# An antibody Fv against a Bacillales DUF370 protein

The only phenylalanine in this DUF370 domain-containing protein from Bacillales sits in a loop, beside strand residues that offer nonpolar surface and a helical stretch rich in lysine, glutamate and glutamine. Our antibody Fv spans this site. All structures and binding effects here are model predictions, and experiments might show otherwise.

Target: MYVHLGEDTLVRAIEIIAILDKETVKSSQYMQELLEKKDKDIIPLTKGTFKSIVITENAVYYSPLASGTLKKRSTKPVLQEL

Starting Fv: VH: QVQLLESGAELARPGASVKLSCKASGYNFTVGWIQWVRQRPGQGLEWIGAINPSRGSTRYSQKFKGKATLTADTSSSTASMQLSSLASEDSAVYYCARFGIGDDYWGQGTSVTVSS VL: DIQMTQSPSSLSASLGGKVTITCKANQDINGRVAWYQHKPGKGPRLLIYYAVLLHSGISSRFSGSGSGRDYSFSISNLEPEDAATYYCLQTYSSSYTFGGGTKLEIK

Backbone model:
């Protein structure tokens, strides 16, 4: 199953560690430390302000989509058929 | 609304110490880092260091180790910087700030003048 | 501490024009670059973070790009209020480093 993060970017749902809204990150020391890991790529999916942050093992995505939208997409069990 | 209110201007003699304060309001002071930055007359910005108020951990630029000492008091939501062994090159405007992912809050700046 | 070499140190440009400022780190900093505007008598103002993300409320005339060690910042359609000194800041290491600054004059 894939989750669309915006700007034609797909991530496998199983690779997602966390989906956070901007305000949750600002209020949590633990989440800020998680985001500042040097080995993660920063992948902006907007040139303006972002609404949500998606953390995977190797990357942090800054998405224009609301975290609730992405969480709903990531919890639907759908097998991708090729 | 987030506010960082810095202490007033300081006039000091060479060799003295001063303590600058930065009182935070409008957010949870125990989350994140307070940064300290200076600008000498006619010079660029210099990052001095940062403190995490909840853990008491500090980070310093190599240049300011031994010069600056950062502390924080969570009960008063106040970060402080002590500058020791002042010299004329320490005359500057000193800022406290909270910046990082999507944050940009700065104090108004504190002028420190070291008289000759 | 990581060194940030910012160029040019000063620059003059016309209204409606475009300028580009560069910063080079002495090691790979993986996109951890911010760009600040600083005017006399005011605190610095964040424009761009993580090399490319626009801070809330900042005009899209400001933009950033780059990767690895090499980063660029541009202002398009220059306005009189863009006269300021601009700084890059690396946020990769635990001790941050400003670039030397670029003074922009609007003629």
């Amino acid at each position: 199953m894939y989750v669309h993060l915006g700007e034609d970017t797909l991530v496998r749902a199983i690779e997602i560690i966390a989906i956070l809204d901007k305000e949750t990150v600002k209020s949590s020391q633990y989440m800020q430390e998680l985001l500042e890991k040097k080995d993660k790529d920063i992948i902006p999916l907007t040139k303006g302000t972002f609404k949500s942050i998606v953390i995977t093992e190797n990357a942090v995505y800054y998405s224009p989509l609301a975290s609730g939208t992405l969480k709903k997409r990531s919890t639907k069990p759908v097998l991708q058929e090729l | 609304q987030v506010q960082l209110l810095e202490s007033g201007a300081e006039l000091a003699r060479p060799g003295a110490s001063v303590k600058l304060s930065c009182k935070a309001s409008g957010y949870n002071f125990t989350v994140g880092w307070i940064q300290w930055v200076r600008q000498r007359p006619g010079q660029g910005l210099e990052w001095i260091g940062a403190i995490n108020p909840s853990r008491g951990s500090t980070r310093y630029s190599q240049k300011f180790k031994g010069k600056a000492t950062l502390t924080a008091d969570t009960s008063s939501s106040t970060a402080s910087m002590q500058l020791s062994s002042l010299a004329s090159e320490d005359s500057a405007v000193y800022y406290c700030a909270r910046f990082g992912i999507g944050d940009d809050y700065w104090g108004q700046g504190t002028s420190v003048t070291v008289s000759s | 501490d990581i060194q940030m070499t910012q160029s040019p140190s000063s620059l003059s440009a016309s209204l409606g024009g475009k300028v580009t400022i560069t910063c080079k780190a002495n090691q790979d900093i993986n996109g951890r670059v911010a760009w600040y505007q600083h005017k006399p008598g005011k605190g610095p103002r964040l424009l761009i973070y993580y090399a490319v993300l626009l801070h809330s409320g900042i005009s899209s005339r400001f933009s950033g790009s780059g990767s690895g060690r090499d980063y660029s910042f541009s202002i398009s359609n220059l306005e009189p209020e863009d006269a300021a000194t601009y700084y890059c800041l690396q946020t990769y290491s635990s001790s941050y480093t400003f670039g030397g600054g670029t003074k922009l004059e609007i003629k």

Numbering runs sequentially along each chain. Antibody residues are marked heavy or light, and the rest are the target's. Initially the heavy chain meets the helical stretch from Ser27 to Leu35, while the light chain covers Lys38, Ile42, Pro44, Phe50 and Tyr62. Each design is compared with its parent, the best so far.

## Heavy V31L

Under heavy V31L, predicted affinity goes up sharply. In CDR-H1, the valine packs against Ser27 and Ser28, whereas leucine touches Ser27, Gln29 and Gln32. Its extra reach probably suits the aliphatic stems of these glutamines. Nearby, heavy Arg55 gains a salt bridge to Glu36, and heavy Gly32 loses its backbone hydrogen bond to Gln29. This design becomes the parent.

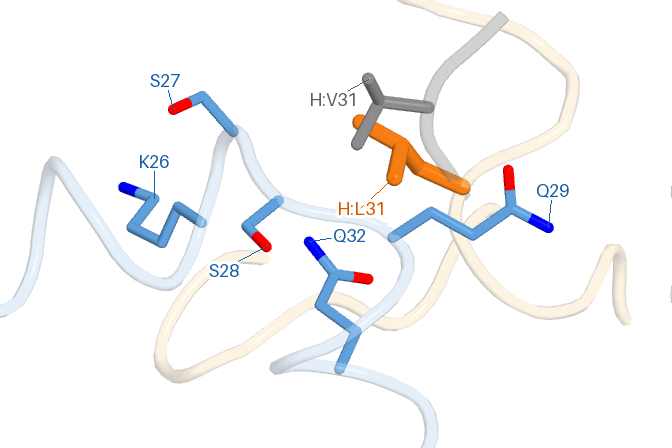
Heavy V31L, with the old side chain gray, the new one orange, and target residues including Ser27, Gln29 and Gln32 blue. These views use one predicted model apiece and draw its polar contacts as dashes; the description keeps to bonds found in a majority of the models.

## Heavy G100N + heavy D104E + light V52R

Set against the parent, this design has superior predicted binding. Heavy Gly100 in CDR-H3 has no steady contact, but asparagine hydrogen-bonds to Gln32 and the Lys26 backbone. In CDR-L2, light Arg52 keeps the valine's packing on Pro44 and Lys47, adding a salt bridge to Glu7 and a hydrogen bond to the Pro44 backbone. Heavy 104 makes no lasting contact either way. This comparison cannot divide the credit, and all three edits are carried forward.

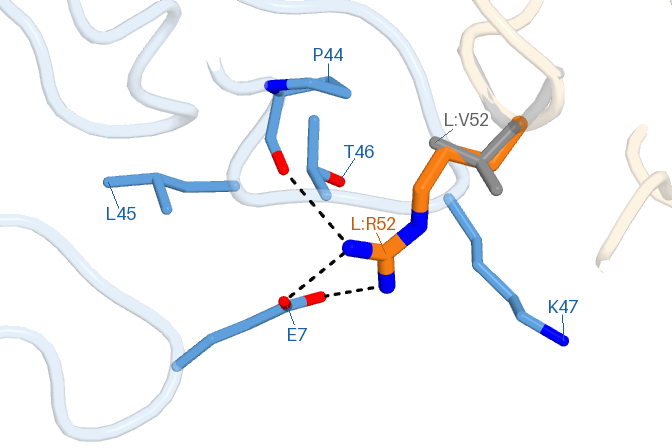
Light V52R beside Glu7, Pro44 and Lys47.

## Heavy I101V

The modelled binding of heavy I101V parallels the parent's. Isoleucine in CDR-H3 rests on Val25 and Phe50, and the shorter valine on Lys26 and Gln32. One patch of packing apparently substitutes for the other. The parent stays.

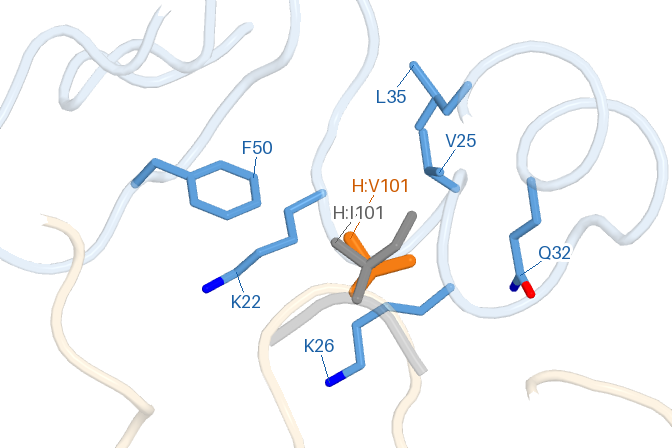
Heavy I101V with Val25, Lys26, Gln32 and Phe50.

## Heavy I101P + heavy D103L + light L54I

Predicted affinity drops steeply under these edits, and no reliable pose emerges. In the parent, heavy Ile101 touches Val25 and Phe50, heavy Asp103 pairs with Lys26, and light Leu54 lies against Gly48 with a backbone hydrogen bond. Proline may distort CDR-H3 and leucine cannot make the salt bridge, but neither effect is isolated. We keep the parent.

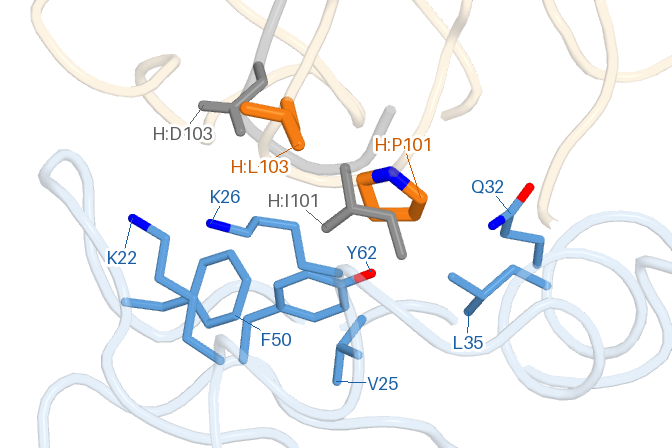
Heavy I101P + heavy D103L near Val25, Lys26 and Phe50.

## Heavy N100S + light H55Y + light Y92Q

Beside the parent, this design's computed binding is inferior. Heavy Ser100 only grazes Gln32, probably too short to make the asparagine's hydrogen bonds. Light 55 loses a marginal contact with Thr49, and light 92 in CDR-L3 trades packing on Lys40 for a hydrogen bond to the Lys38 backbone. Any of these could contribute, and none is kept.

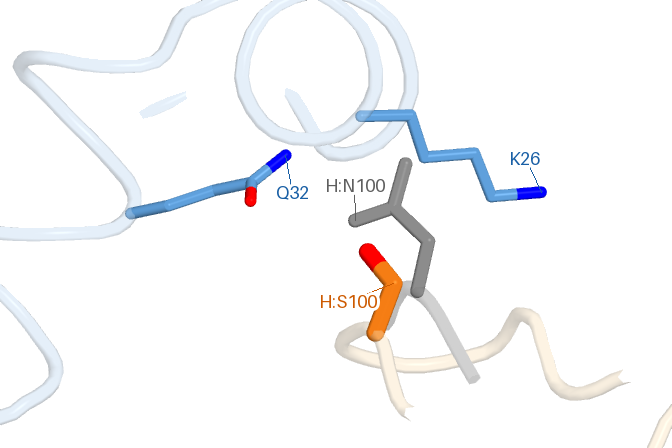
Heavy N100S with Lys26 and Gln32.

## Light R52Q

Light R52Q matches the parent in predicted binding. Glutamine still packs on Pro44 and Lys47, gives up the Glu7 salt bridge, and hydrogen-bonds to the backbone of Thr46 instead of Pro44. The charge therefore looks dispensable, as exposed ion pairs often are. Arginine stays.

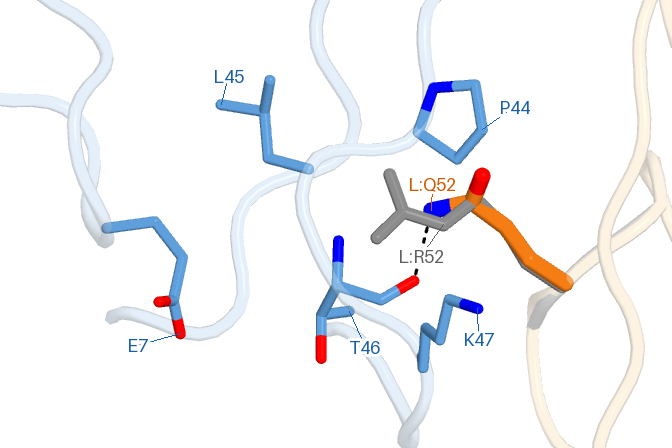
Light R52Q among Glu7, Pro44, Thr46 and Lys47.

## Heavy N100G

With heavy N100G, expected affinity goes down a long way. Glycine loses the hydrogen bonds to Lys26 and Gln32, and heavy Gly32 also lets go of Gln32. This single reversion isolates the asparagine and suggests that it drove much of the earlier three-edit gain. Its amide can both donate and accept hydrogen bonds, a good match for a backbone group and a glutamine. Heavy Asn100 stays.

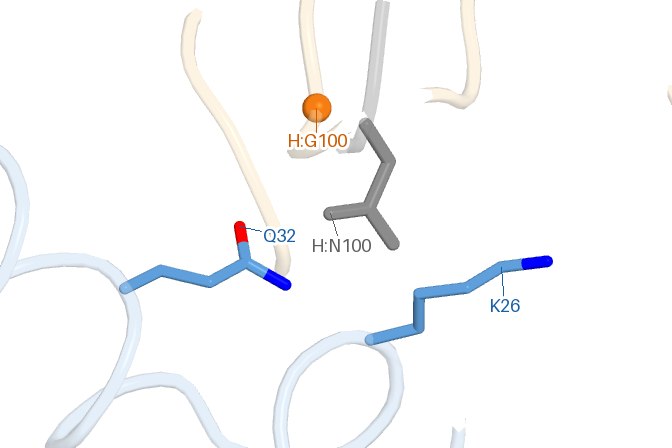
Heavy N100G beside Lys26 and Gln32.

## Light Y49E + light L53F + light Y92T

This design's predicted binding is far inferior to the parent's, with no trustworthy pose. In the parent, light Tyr49 in the framework and light Leu53 in CDR-L2 both pack on Phe50, the leucine also covering Pro44 and Thr46, while light Tyr92 lies on Lys40. A carboxylate or a bulkier ring could disturb the cluster around Phe50, though that is conjecture. The edits are dropped.

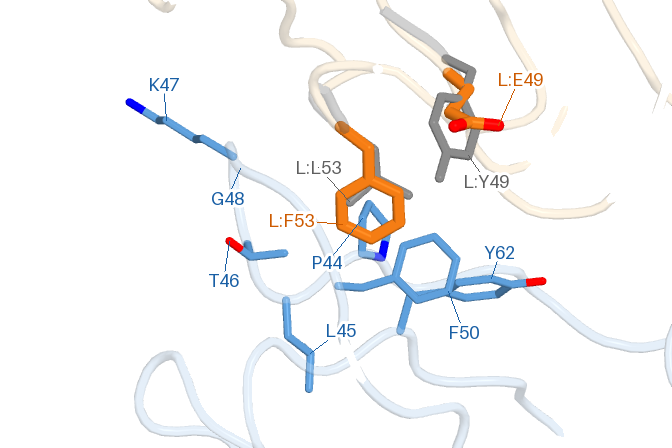
Light L53F + light Y49E around Pro44, Thr46 and Phe50.

## Heavy T30N + heavy D103W + light L53I

In the model, this design badly underperforms the parent, and its placement is uncertain. Heavy Thr30 only brushes Gln29, so the likelier causes are losing the salt bridge from heavy Asp103 to Lys26 or reshaping light Leu53 against Pro44 and Phe50. The parent is unchanged.

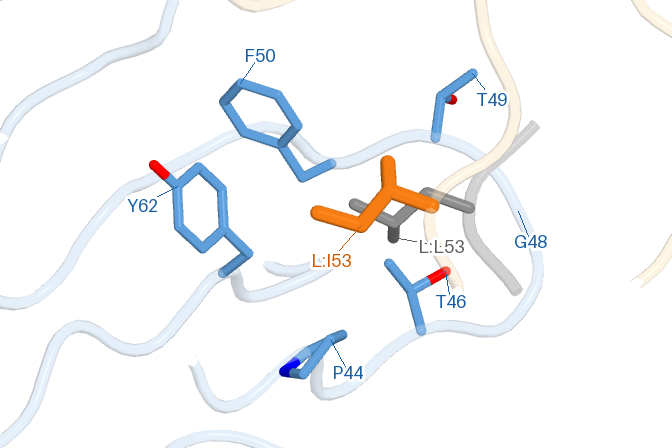
Light L53I near Pro44, Thr46 and Phe50.

## Heavy W33H

Under heavy W33H, predicted affinity holds steady. Like tryptophan, histidine at this CDR-H1 position packs on Glu36 and hydrogen-bonds to it, so a ring bearing an NH seems sufficient. Heavy Arg55 loses its Glu36 salt bridge and its packing on Glu33 at no evident net cost. Tryptophan is retained.

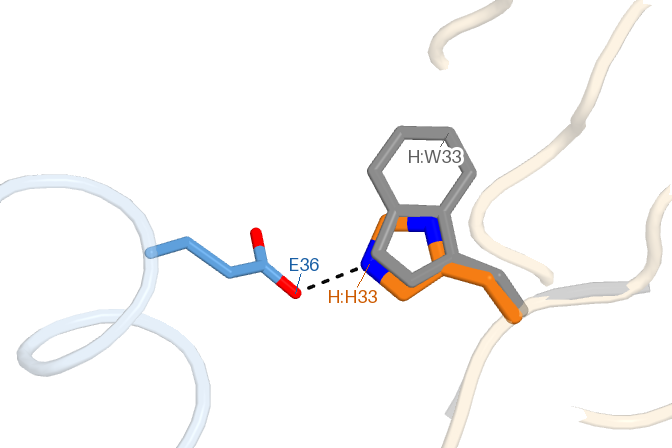
Heavy W33H with Glu36.

## Heavy L31P + heavy R55N + light R52K

Compared with the parent, computed binding here is much weaker. Heavy Pro31 still covers Ser27 to Gln29 and also touches Gln32, but heavy Asn55 in CDR-H2 cannot reproduce the arginine's salt bridges to Glu33 and Glu36. Light Lys52 retains only packing on Pro44. The lost charge pairing may matter, as may proline's constraint on the loop. Nothing carries forward.

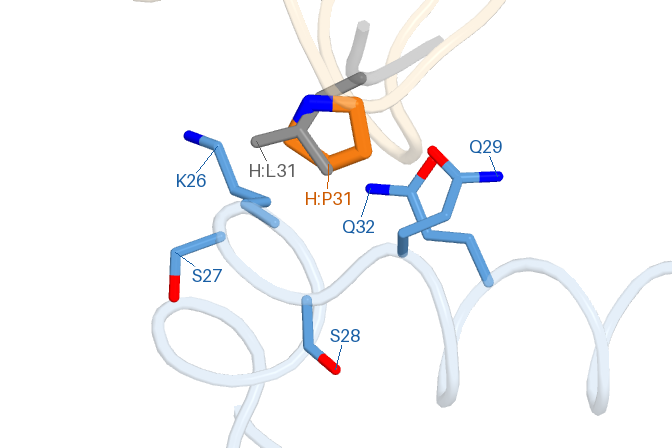
Heavy L31P against Ser27, Ser28, Gln29 and Gln32.

## Heavy W33L + light L53Y + light Y92F

This design falls far short of the parent in predicted binding and yields no dependable pose. Leucine cannot supply the hydrogen bond from heavy Trp33 to Glu36, tyrosine may crowd the space light Leu53 fills by Pro44 and Phe50, and the light 92 ring that meets Lys40 loses its hydroxyl. These effects cannot be separated, and the parent stands.

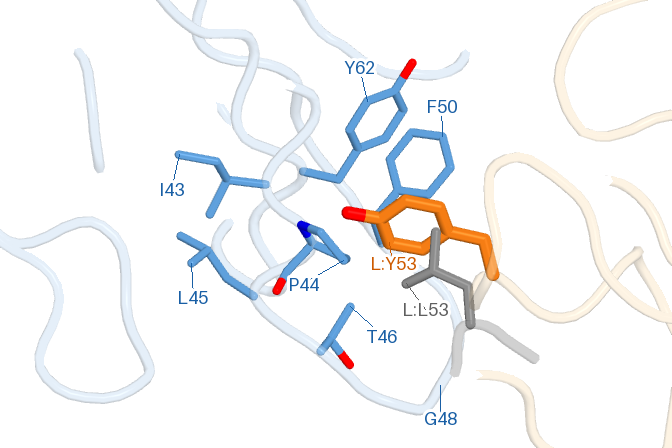
Light L53Y near Pro44, Thr46 and Phe50.

## Heavy L31F + heavy R59H + light Y92I

Modelled affinity goes down heavily with these edits. Heavy Phe31 touches the same residues as leucine, and heavy 59 loses only a glancing contact with Glu36. Light Ile92 gives up the tyrosine's packing on Lys40 and scarcely reaches Lys38, while light Arg32 loses its hold on Asp39. Those light-chain losses offer one possible explanation. We keep the parent.

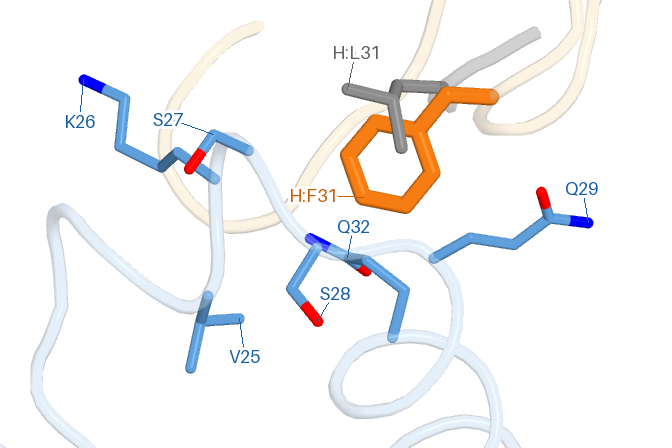
Heavy L31F over Ser27, Ser28 and Gln29.

## Heavy L31F + heavy S54D + light T91S

Against the parent, this design's expected binding is markedly inferior. Heavy Phe31 adds packing on Lys26, but heavy Asp54 in CDR-H2 loses the serine's hydrogen bond to Gln29, and light 91 loses a faint contact with Asp39. Heavy Gly32 no longer bonds to Gln32. Phenylalanine may be too bulky here, although it never appears alone. These edits are discarded.

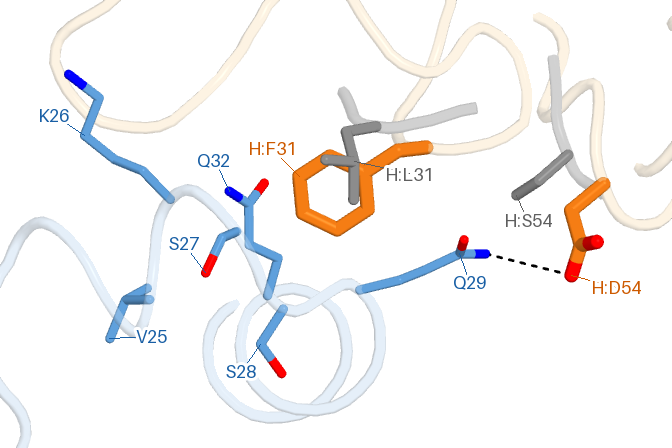
Heavy L31F + heavy S54D along Lys26, Ser27, Ser28 and Gln29.

## Light Y50L + light R52G + light L54I

The predicted binding of this CDR-L2 design trails the parent's by a wide margin. Light Leu50 keeps the packing on Ile42 and Tyr62 but lacks tyrosine's hydrogen bond to Asp39. Light Gly52 hardly touches Pro44, Thr46 or Lys47. Light Ile54 packs on Lys47 and Gly48 but loses the backbone bond to Gly48. The losses probably add up, and the parent remains.

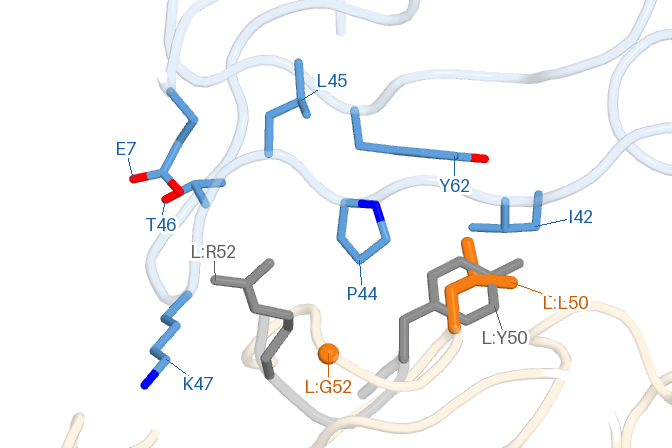
Light R52G + light Y50L near Ile42, Pro44, Lys47 and Tyr62.

## What the target wants

The best design is heavy V31L + heavy G100N + heavy D104E + light V52R. It has a confidently modelled interface and far better predicted binding than the start.

Final Fv: VH: QVQLLESGAELARPGASVKLSCKASGYNFTLGWIQWVRQRPGQGLEWIGAINPSRGSTRYSQKFKGKATLTADTSSSTASMQLSSLASEDSAVYYCARFNIGDEYWGQGTSVTVSS VL: DIQMTQSPSSLSASLGGKVTITCKANQDINGRVAWYQHKPGKGPRLLIYYARLLHSGISSRFSGSGSGRDYSFSISNLEPEDAATYYCLQTYSSSYTFGGGTKLEIK

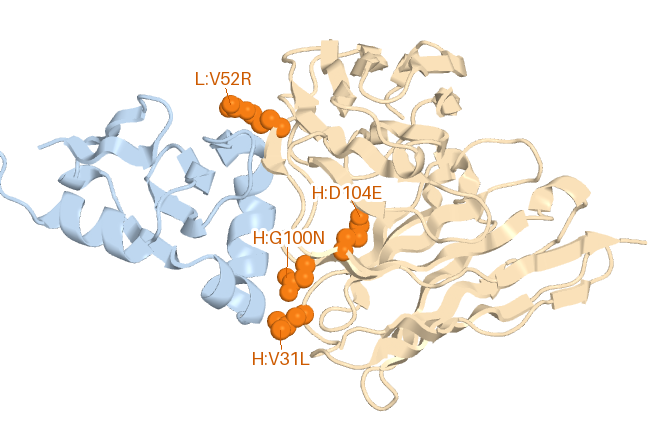
The final complex, with the target pale blue, the Fv pale orange, and side chains that differ from the start as orange spheres.

The predictions most clearly favor leucine at heavy 31, lying along Ser27 to Gln29, and asparagine at heavy 100, bridging Gln32 and the Lys26 backbone. Single edits support both. There is latitude elsewhere: isoleucine or valine at heavy 101, tryptophan or histidine at heavy 33 facing Glu36, and arginine or glutamine at light 52 along Pro44 and Lys47.

With less certainty, since the evidence comes from combined edits, they favor keeping light Tyr49 and Leu53 on Phe50, light Tyr50 on Ile42, Tyr62 and Asp39, and light Tyr92 on Lys40. The same holds for heavy Ser54 at Gln29, heavy Arg55 at Glu33, heavy Asp103 at Lys26 and light Leu54 at Gly48.

Above all, the predictions argue against glycine at heavy 100. They also counsel caution with proline at heavy 31 or 101, aromatic rings at heavy 31 or light 53, and hydrophobic replacements for heavy Asp103.